An exposed phenylalanine, with several binder side chains gathered around it, marks the site on this target, a DUF6841 domain-containing protein from Alphaproteobacteria. It sits on a largely hydrophobic face of β-strands, across which an 85-residue minibinder lays its first and third helices.

Target sequence: MAREPHLESMLPQAQPDDDLGVQNFLDRFGKALTAGDGAAIADMWETPAFVLGDGMARAVNSREEVEAFFAGAKDQYNELGITDTRPQIVRLDEINDHLVMVRVRWPYLDVQGMERGAETSTYTLTREGDGAWKFRITVMQGAEKPN

Starting binder: MSEEMKEFVLEFMMEFLEFLAEMFGQEFEDPEEIKKMLREFSPDQMFEVIFKMMDKVVEKKQNGEPIDIEEALLEIIEEVKEESQ

The two are predicted to dock like this:
Amino acid sequence: MAREPHLESMLPQAQPDDDLGVQNFLDRFGKALTAGDGAAIADMWETPAFVLGDGMARAVNSREEVEAFFAGAKDQYNELGITDTRPQIVRLDEINDHLVMVRVRWPYLDVQGMERGAETSTYTLTREGDGAWKFRITVMQGAEKPN
Amino acid sequence: MSEEMKEFVLEFMMEFLEFLAEMFGQEFEDPEEIKKMLREFSPDQMFEVIFKMMDKVVEKKQNGEPIDIEEALLEIIEEVKEESQ
Repeated sequence: MAREPHLESMLPQAQPDDDLGVQNFLDRFGKALTAGDGAAIADMWETPAFVLGDGMARAVNSREEVEAFFAGAKDQYNELGITDTRPQIVRLDEINDHLVMVRVRWPYLDVQGMERGAETSTYTLTREGDGAWKFRITVMQGAEKPN
Repeated sequence: MSEEMKEFVLEFMMEFLEFLAEMFGQEFEDPEEIKKMLREFSPDQMFEVIFKMMDKVVEKKQNGEPIDIEEALLEIIEEVKEESQ
């Protein structure tokens, strides 16, 4: 059963704050994941970092561990027919200038751009000064159930 | 900083801590008591606890040492509480 499209229009949408650059960061991560660009992915992580939830609990302590963790992601998506994703910020809270918490919906998009499902994760992102955002904590909250 | 934000951070923190404990096959004896303690902190202090827990877990893992997650958490809560005095 398809999602209720009007639900999104009835709820206040957390508008991405372009001054913070979080939407752009998430867009780049989604592109790196579907392209299998391990180096770009590793550049987006601060270590030590934690990936938790959905039957998983791992600390990643180095660039090499991040690359290894994501090494199979592209192939996994491709086997499901998923070649793209367009992250949707559900909620963003700026804790301070160097720390945000963001809940993101990741749609599974096929080659025709059709959404075949979605999953939600909540992230803690950190940065030094005006530097780039980096992942520190990822809690995977799982796939949406079809209606 | 709103009460809604504080509750969102607190719920995230509890989820994080429970997954950390699960990493070591452990459970909190009374998660609601832990949540009550953490609710007394600001969101900045909650994240201080989180990052100290992350550092402790990584240290123990790298050294091949066991960790009691609830015990470590209670020590870190007390540590962060004392820093505010």

All structures and effects here come from computational prediction and assessment of the interface, not from measurement. Each mutant is made from the best design so far, the baseline, and compared with it.

## Mutant 1: D44E

Binder Asp44, on helix 3, hydrogen-bonds to target Asn96. The call for D44E is that predicted binding is up. Glutamate keeps the bond and also reaches target Ile95, perhaps thanks to its extra methylene. This becomes the baseline.

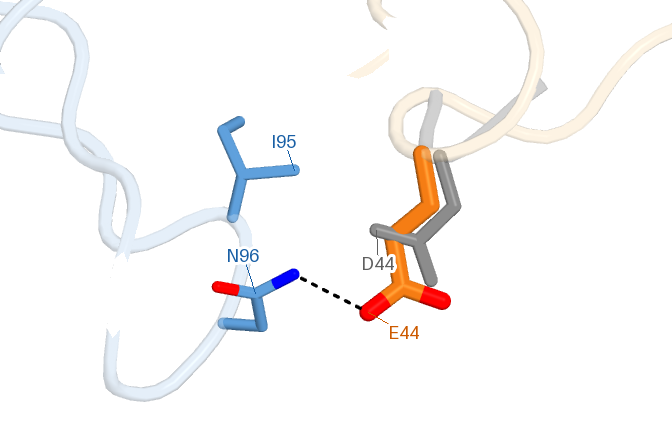
D44E, with the old side chain in gray, the new one in orange, and target Ile95 and Asn96 in blue. Throughout, dashed lines are the polar contacts of just the one model drawn; some don't hold up in repeat predictions, and the text doesn't count them.

## Mutant 2: V58N

Binder Val58, on helix 3, rests against target Pro48, Phe50 and Asn61. When it comes to V58N, modelled binding stays about where it was. Asparagine gives up Phe50 but hydrogen-bonds to Asn61, apparently an even trade. Valine stays.

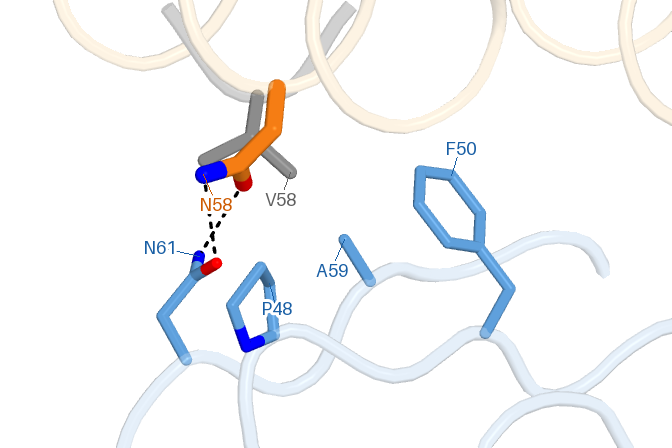
V58N beside target Pro48, Phe50, Ala59 and Asn61.

## Mutant 3: L20V

Binder Leu20, on helix 1, leans on that exposed target residue, Phe50. With L20V in place, predicted binding rises. Valine touches the same ring, so the contacts don't explain the gain, though a β-branched shape may fit better. The replacement is carried forward.

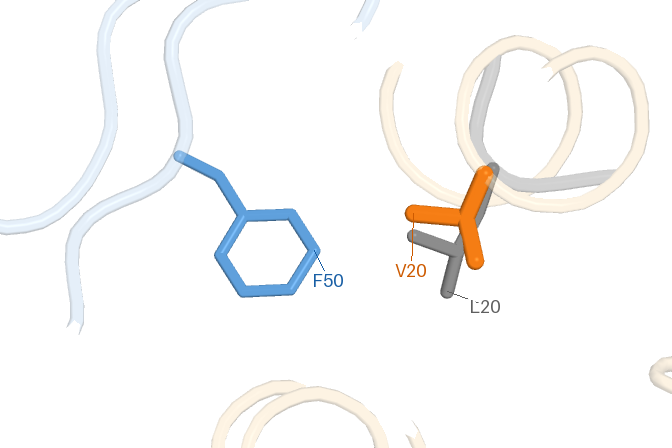
L20V beside target Phe50.

## Mutant 4: F8W

Binder Phe8, on helix 1, lies against target Arg91, Met101 and Arg103. F8W is predicted to make a tighter binder than the baseline. Tryptophan adds target Asp93 and Val102, although binder Pro43 loses target Ile95. The broader indole probably covers this patch more fully, and aromatic faces pair well with arginines. Trp8 joins the baseline.

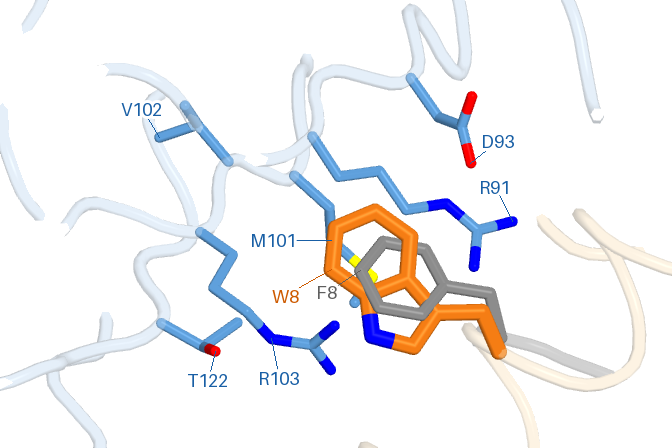
F8W among target Arg91, Asp93, Met101, Val102, Arg103 and Thr122.

## Mutant 5: W8F, M23K and M54F

Binder Trp8 covers the patch just described, Met23 on helix 1 touches target Phe50, Ala57 and Arg58, and Met54 on helix 3 touches target Ala49, Phe50, Arg136 and Ile137. The computed verdict on replacing all three is strongly detrimental. No reliable bound arrangement emerges, so there are no new contacts to read, and the blame cannot be divided. The baseline stands.

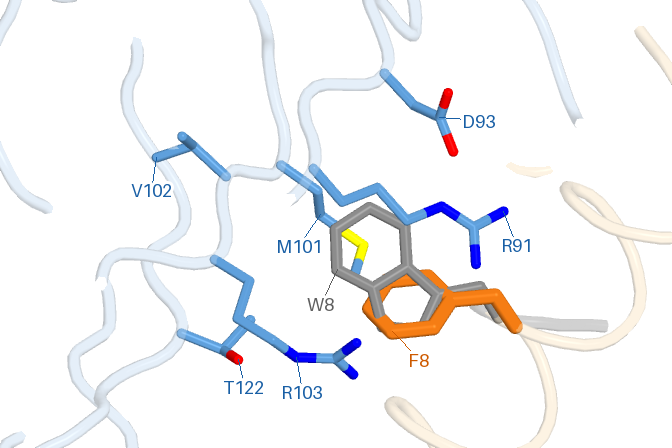
W8F, laid onto the earlier design's pose, with target Arg91, Asp93, Met101, Val102, Arg103 and Thr122.

## Mutant 6: E15K

Binder Glu15, on helix 1, sits against target Val139. For E15K, the prediction is that binding is sharply down. Lysine finds no lasting partner. One lost contact seems too little to account for this, so the positive charge may be unwelcome on a face bearing several arginines. Glutamate stays.

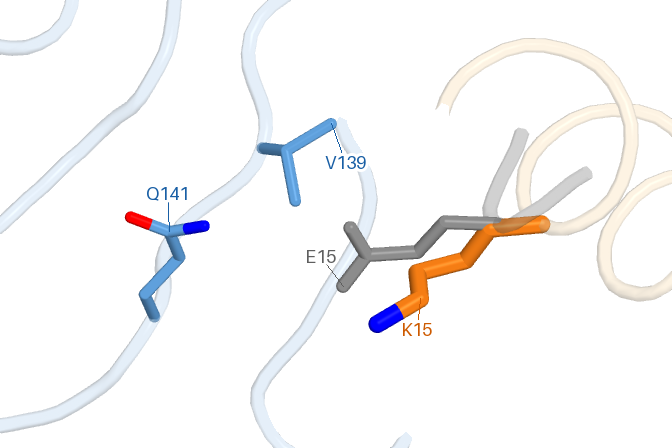
E15K near target Val139 and Gln141.

## Mutant 7: S2V

Binder Ser2, in the loop before helix 1, has no stable contact with the target. As for S2V, expected binding is essentially unchanged. Valine makes none either, presumably because the position lies outside the interface, and it is not kept.

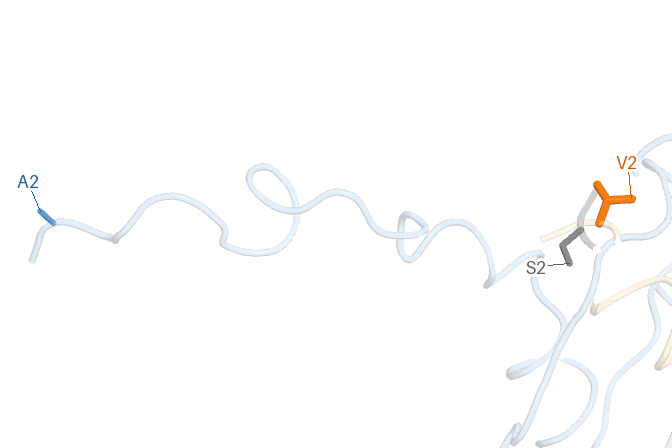
S2V shown with target Ala2.

## Mutant 8: F47V

Binder Phe47, on helix 3, nestles among target Ile95, Leu99, Met101 and Thr124. With F47V in place, predicted binding falls steeply. The binder can no longer be placed with confidence. Valine is probably too short to fill this hydrophobic patch, and phenylalanine stays.

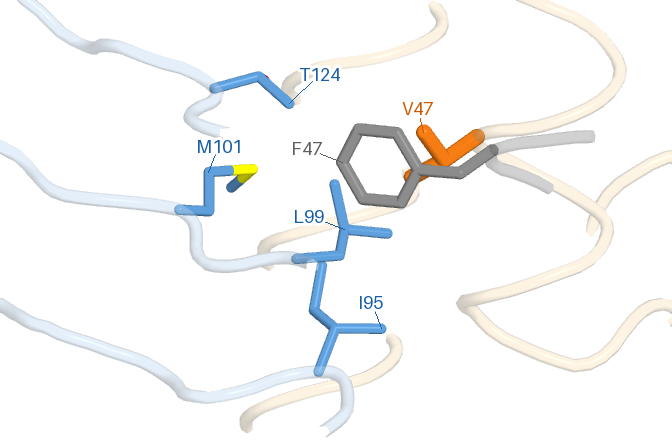
F47V with target Ile95, Leu99, Met101 and Thr124.

## Mutant 9: M54E

Binder Met54 spans target Ala49, Phe50, Arg136 and Ile137. M54E is expected to leave the binder neither tighter nor looser. Glutamate retains Phe50 and Ile137 and forms a salt bridge with Arg136, while binder Glu15 slips off target Val139. The charge pair plausibly pays for the lost hydrophobic packing. The baseline keeps methionine.

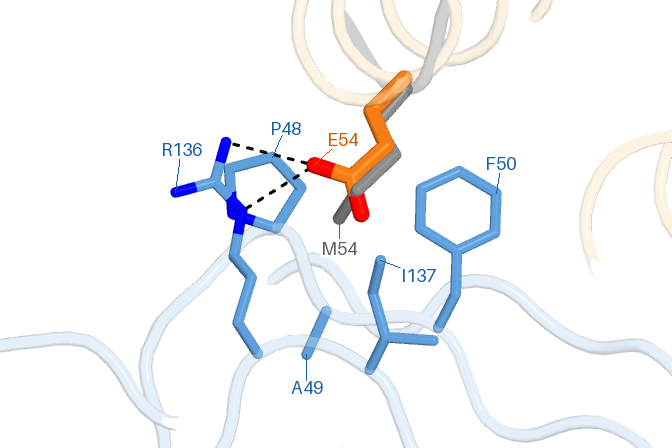
M54E among target Pro48, Ala49, Phe50, Arg136 and Ile137.

## Mutant 10: M54Q

The same methionine, lying between target Phe50 and Arg136, now becomes glutamine. The modelled verdict on M54Q is severely detrimental. Yet glutamine touches target Phe50, Arg136 and Ile137 and hydrogen-bonds to the arginine's side chain and backbone, while binder Asp55 gains a salt bridge to it. These contacts don't explain the loss; possibly a neutral amide cannot repay the cost of burial as glutamate's own charge pair can. It is dropped.

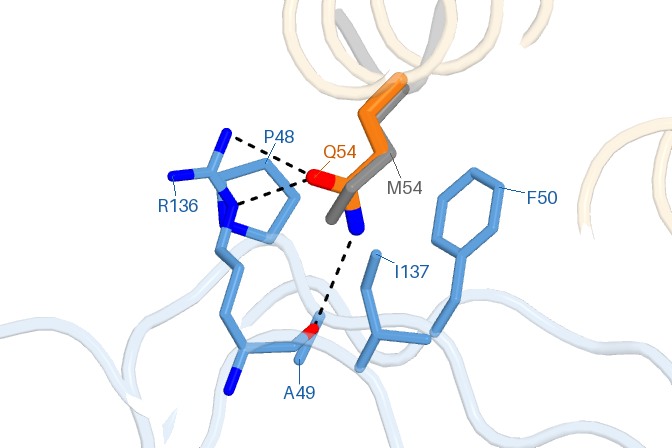
M54Q among target Pro48, Ala49, Phe50, Arg136 and Ile137.

## Mutant 11: E44D

Binder Glu44 now rests on target Asn96 and hydrogen-bonds to it. The call for the reversion E44D is that predicted binding is flat. Aspartate keeps the bond, which suggests that either acid serves and that glutamate's earlier advantage depends on its surroundings. Glu44 remains.

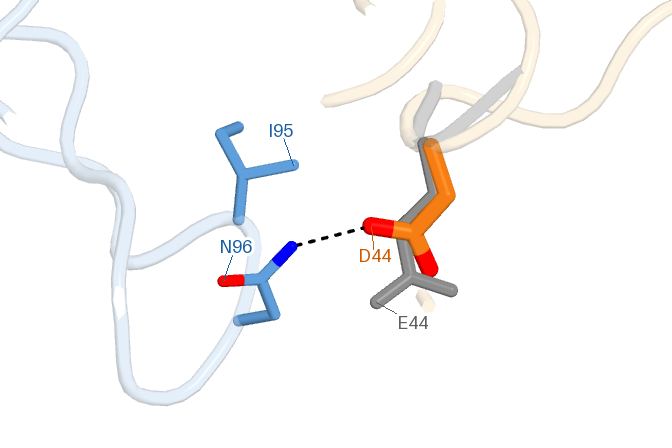
E44D beside target Ile95 and Asn96.

## Mutant 12: F19Y, K61Q and E82K

Binder Phe19, on helix 1, lies over target Leu52 and Gly53, while Lys61 on helix 3 and Glu82 on helix 4 have no regular target partner. When these three replacements come together, modelled binding gets better. Tyrosine extends to target Ala57, Gln61 grazes target Ala59, and Lys82 stays unengaged. The wider reach of tyrosine is a plausible cause, but no mutant isolates it. All three enter the baseline.

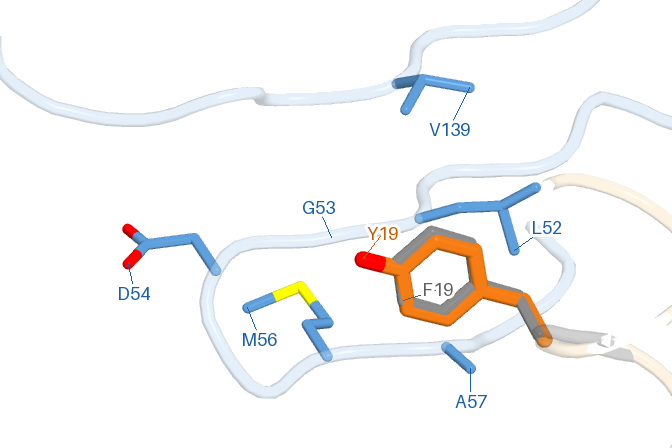
F19Y with target Leu52, Gly53, Asp54, Met56, Ala57 and Val139.

## Mutant 13: F12V, E15P and E44L

Binder Phe12, on helix 1, contacts target Met101, Thr122, Ile137 and Val139. Binder Glu15 brushes target Val139 and Gln141, and Glu44 bonds to target Asn96. With the three replacements in place, predicted binding falls a long way.

Val12 holds only Met101, Pro15 has no lasting contact, and Leu44 trades the hydrogen bond for target Ile95. Binder Phe16, Tyr19 and Met23 each lose a partner, although Trp8 gains target Thr122 and Glu11 pairs with target Arg103. The missing ring, a proline straining the helix and the lost bond could all contribute. None is kept.

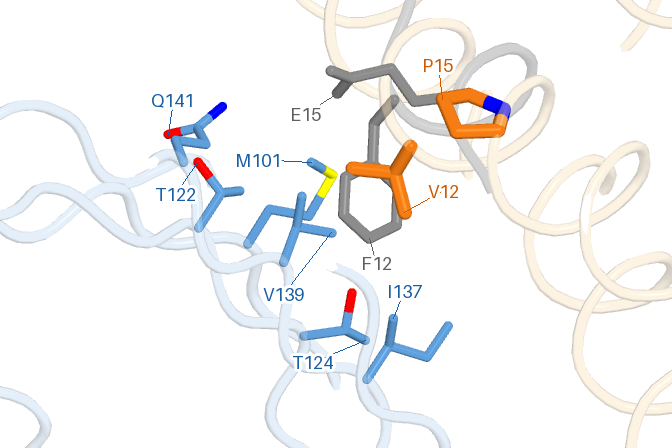
F12V and E15P with target Met101, Thr122, Thr124, Ile137, Val139 and Gln141.

## Mutant 14: E15A

Binder Glu15 only skims target Val139 and Gln141. E15A is predicted to bind about as tightly as the baseline. Alanine makes no stable contact, and binder Tyr19 loses target Ala57. The acid thus looks dispensable, which supports the idea that lysine's trouble is the charge it brings. The baseline is unchanged.

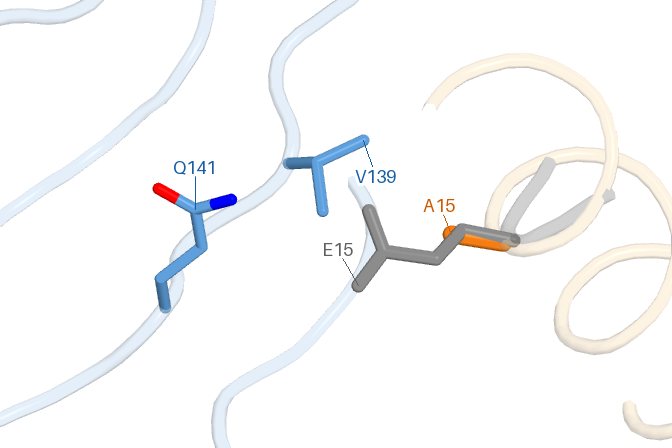
E15A near target Val139 and Gln141.

## Mutant 15: V20I

Binder Val20 touches target Phe50. The computed verdict on V20I is inconsequential. Isoleucine meets the same ring, while binder Phe16 loses touch with it. Either β-branched residue seems to suit the spot, and valine stays.

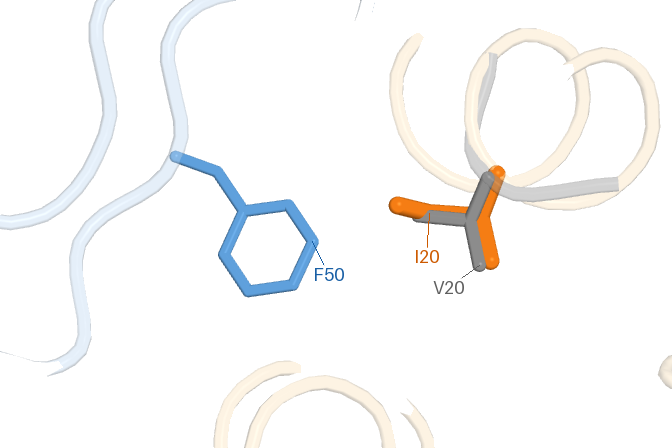
V20I beside target Phe50.

## Mutant 16: E15M, E44V and F47Q

Binder Glu15 brushes target Val139 and Gln141, Glu44 bonds to target Asn96, and Phe47 covers target Ile95, Leu99, Met101 and Thr124. For this combination, the call is that predicted binding is far down. Met15 remains marginal, Val44 only grazes Ile95 and Asn96, and Gln47 loses Met101 and Thr124. Given F47V, removing the ring is the likeliest cause, though the lost hydrogen bond may add to it. The baseline stands.

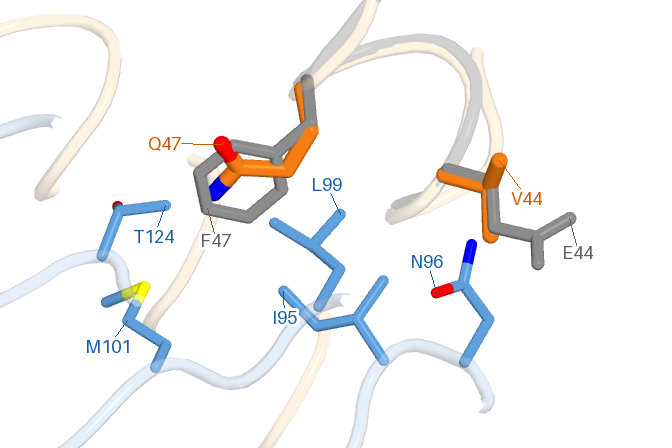
F47Q and E44V with target Ile95, Asn96, Leu99, Met101 and Thr124.

## Mutant 17: E4R, F12L and F16M

Along helix 1, binder Glu4 has a backbone hydrogen bond with target Arg91, Phe12 covers target Met101, Thr122, Ile137 and Val139, and Phe16 meets target Phe50, Leu52 and Ile137. When all three change, modelled binding gets much worse.

Arg4 puts a positive charge against Arg91, Leu12 loses Thr122, and neither Leu12 nor Met16 reaches Ile137. Binder Tyr19, Met54 and Val58 also shed contacts, though Trp8 gains target Thr122. Repulsion and thinner packing may both matter, but cannot be separated here. The mutant is discarded.

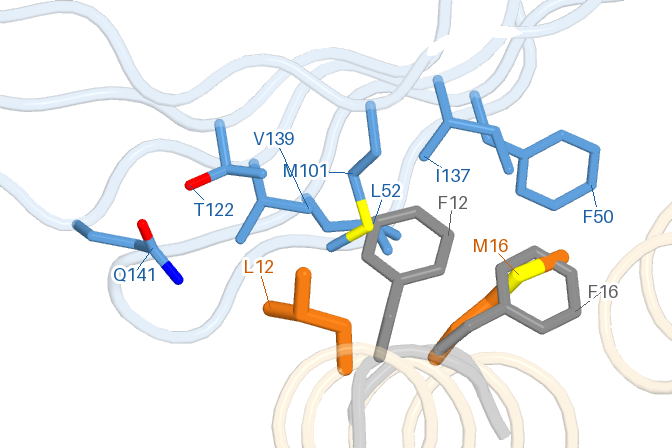
F12L and F16M with target Phe50, Leu52, Met101, Thr122, Ile137, Val139 and Gln141.

## Mutant 18: F47K

Binder Phe47 again starts among target Ile95, Leu99, Met101 and Thr124. With F47K in place, expected binding falls heavily. Lysine retains only Leu99, and neighbouring binder Phe51 loses target Leu99 and Arg136. A flexible, charged chain seems a poor substitute for a broad hydrophobic ring, and it is not kept.

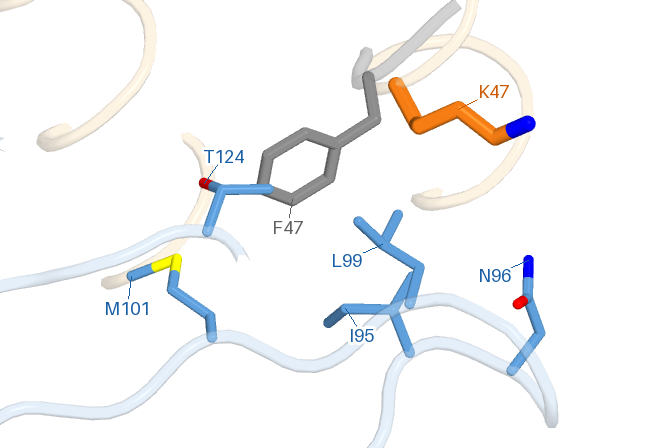
F47K with target Ile95, Asn96, Leu99, Met101 and Thr124.

## The resulting design

The best design is mutant 12, carrying F8W, F19Y, L20V, D44E, K61Q and E82K. It is predicted to bind far better than the starting design, and its interface is modelled with confidence.

Final binder: MSEEMKEWVLEFMMEFLEYVAEMFGQEFEDPEEIKKMLREFSPEQMFEVIFKMMDKVVEKQQNGEPIDIEEALLEIIEEVKKESQ

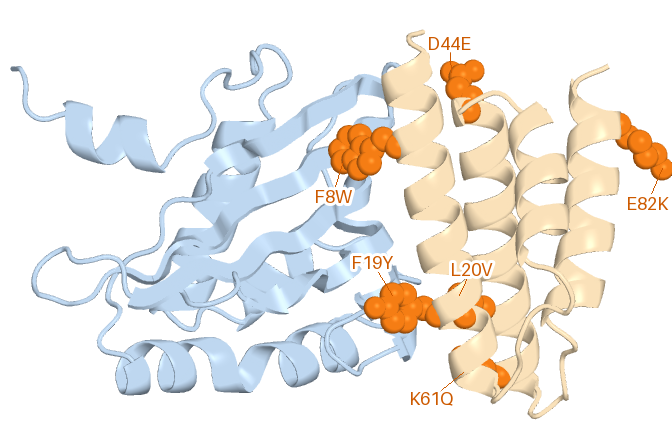
The final complex, with the target in pale blue, the binder in pale orange, and side chains that differ from the start as orange spheres.

## What this target wants

The predictions favor two helices presenting large hydrophobic side chains to the strands. The clearest cases are binder Phe47, over target Ile95, Leu99, Met101 and Thr124, and Trp8, against target Arg91, Met101 and Arg103. Binder Phe12, Phe16 and Tyr19 continue the aromatic stripe, although the evidence for them comes only from combined replacements.

Around target Phe50, the models favor valine or isoleucine at binder position 20 and either methionine or a salt-bridging glutamate at 54. Toward the rim they are more tolerant, accepting either acid at 44 to bond with target Asn96, valine or asparagine at 58, and glutamate or alanine at 15.

They argue against a small or charged residue at binder position 47, glutamine at 54 and lysine at 15. Less directly, they also disfavor proline within helix 1 and an arginine facing target Arg91. Extra hydrogen bonds alone are no assurance of better predicted binding on this surface.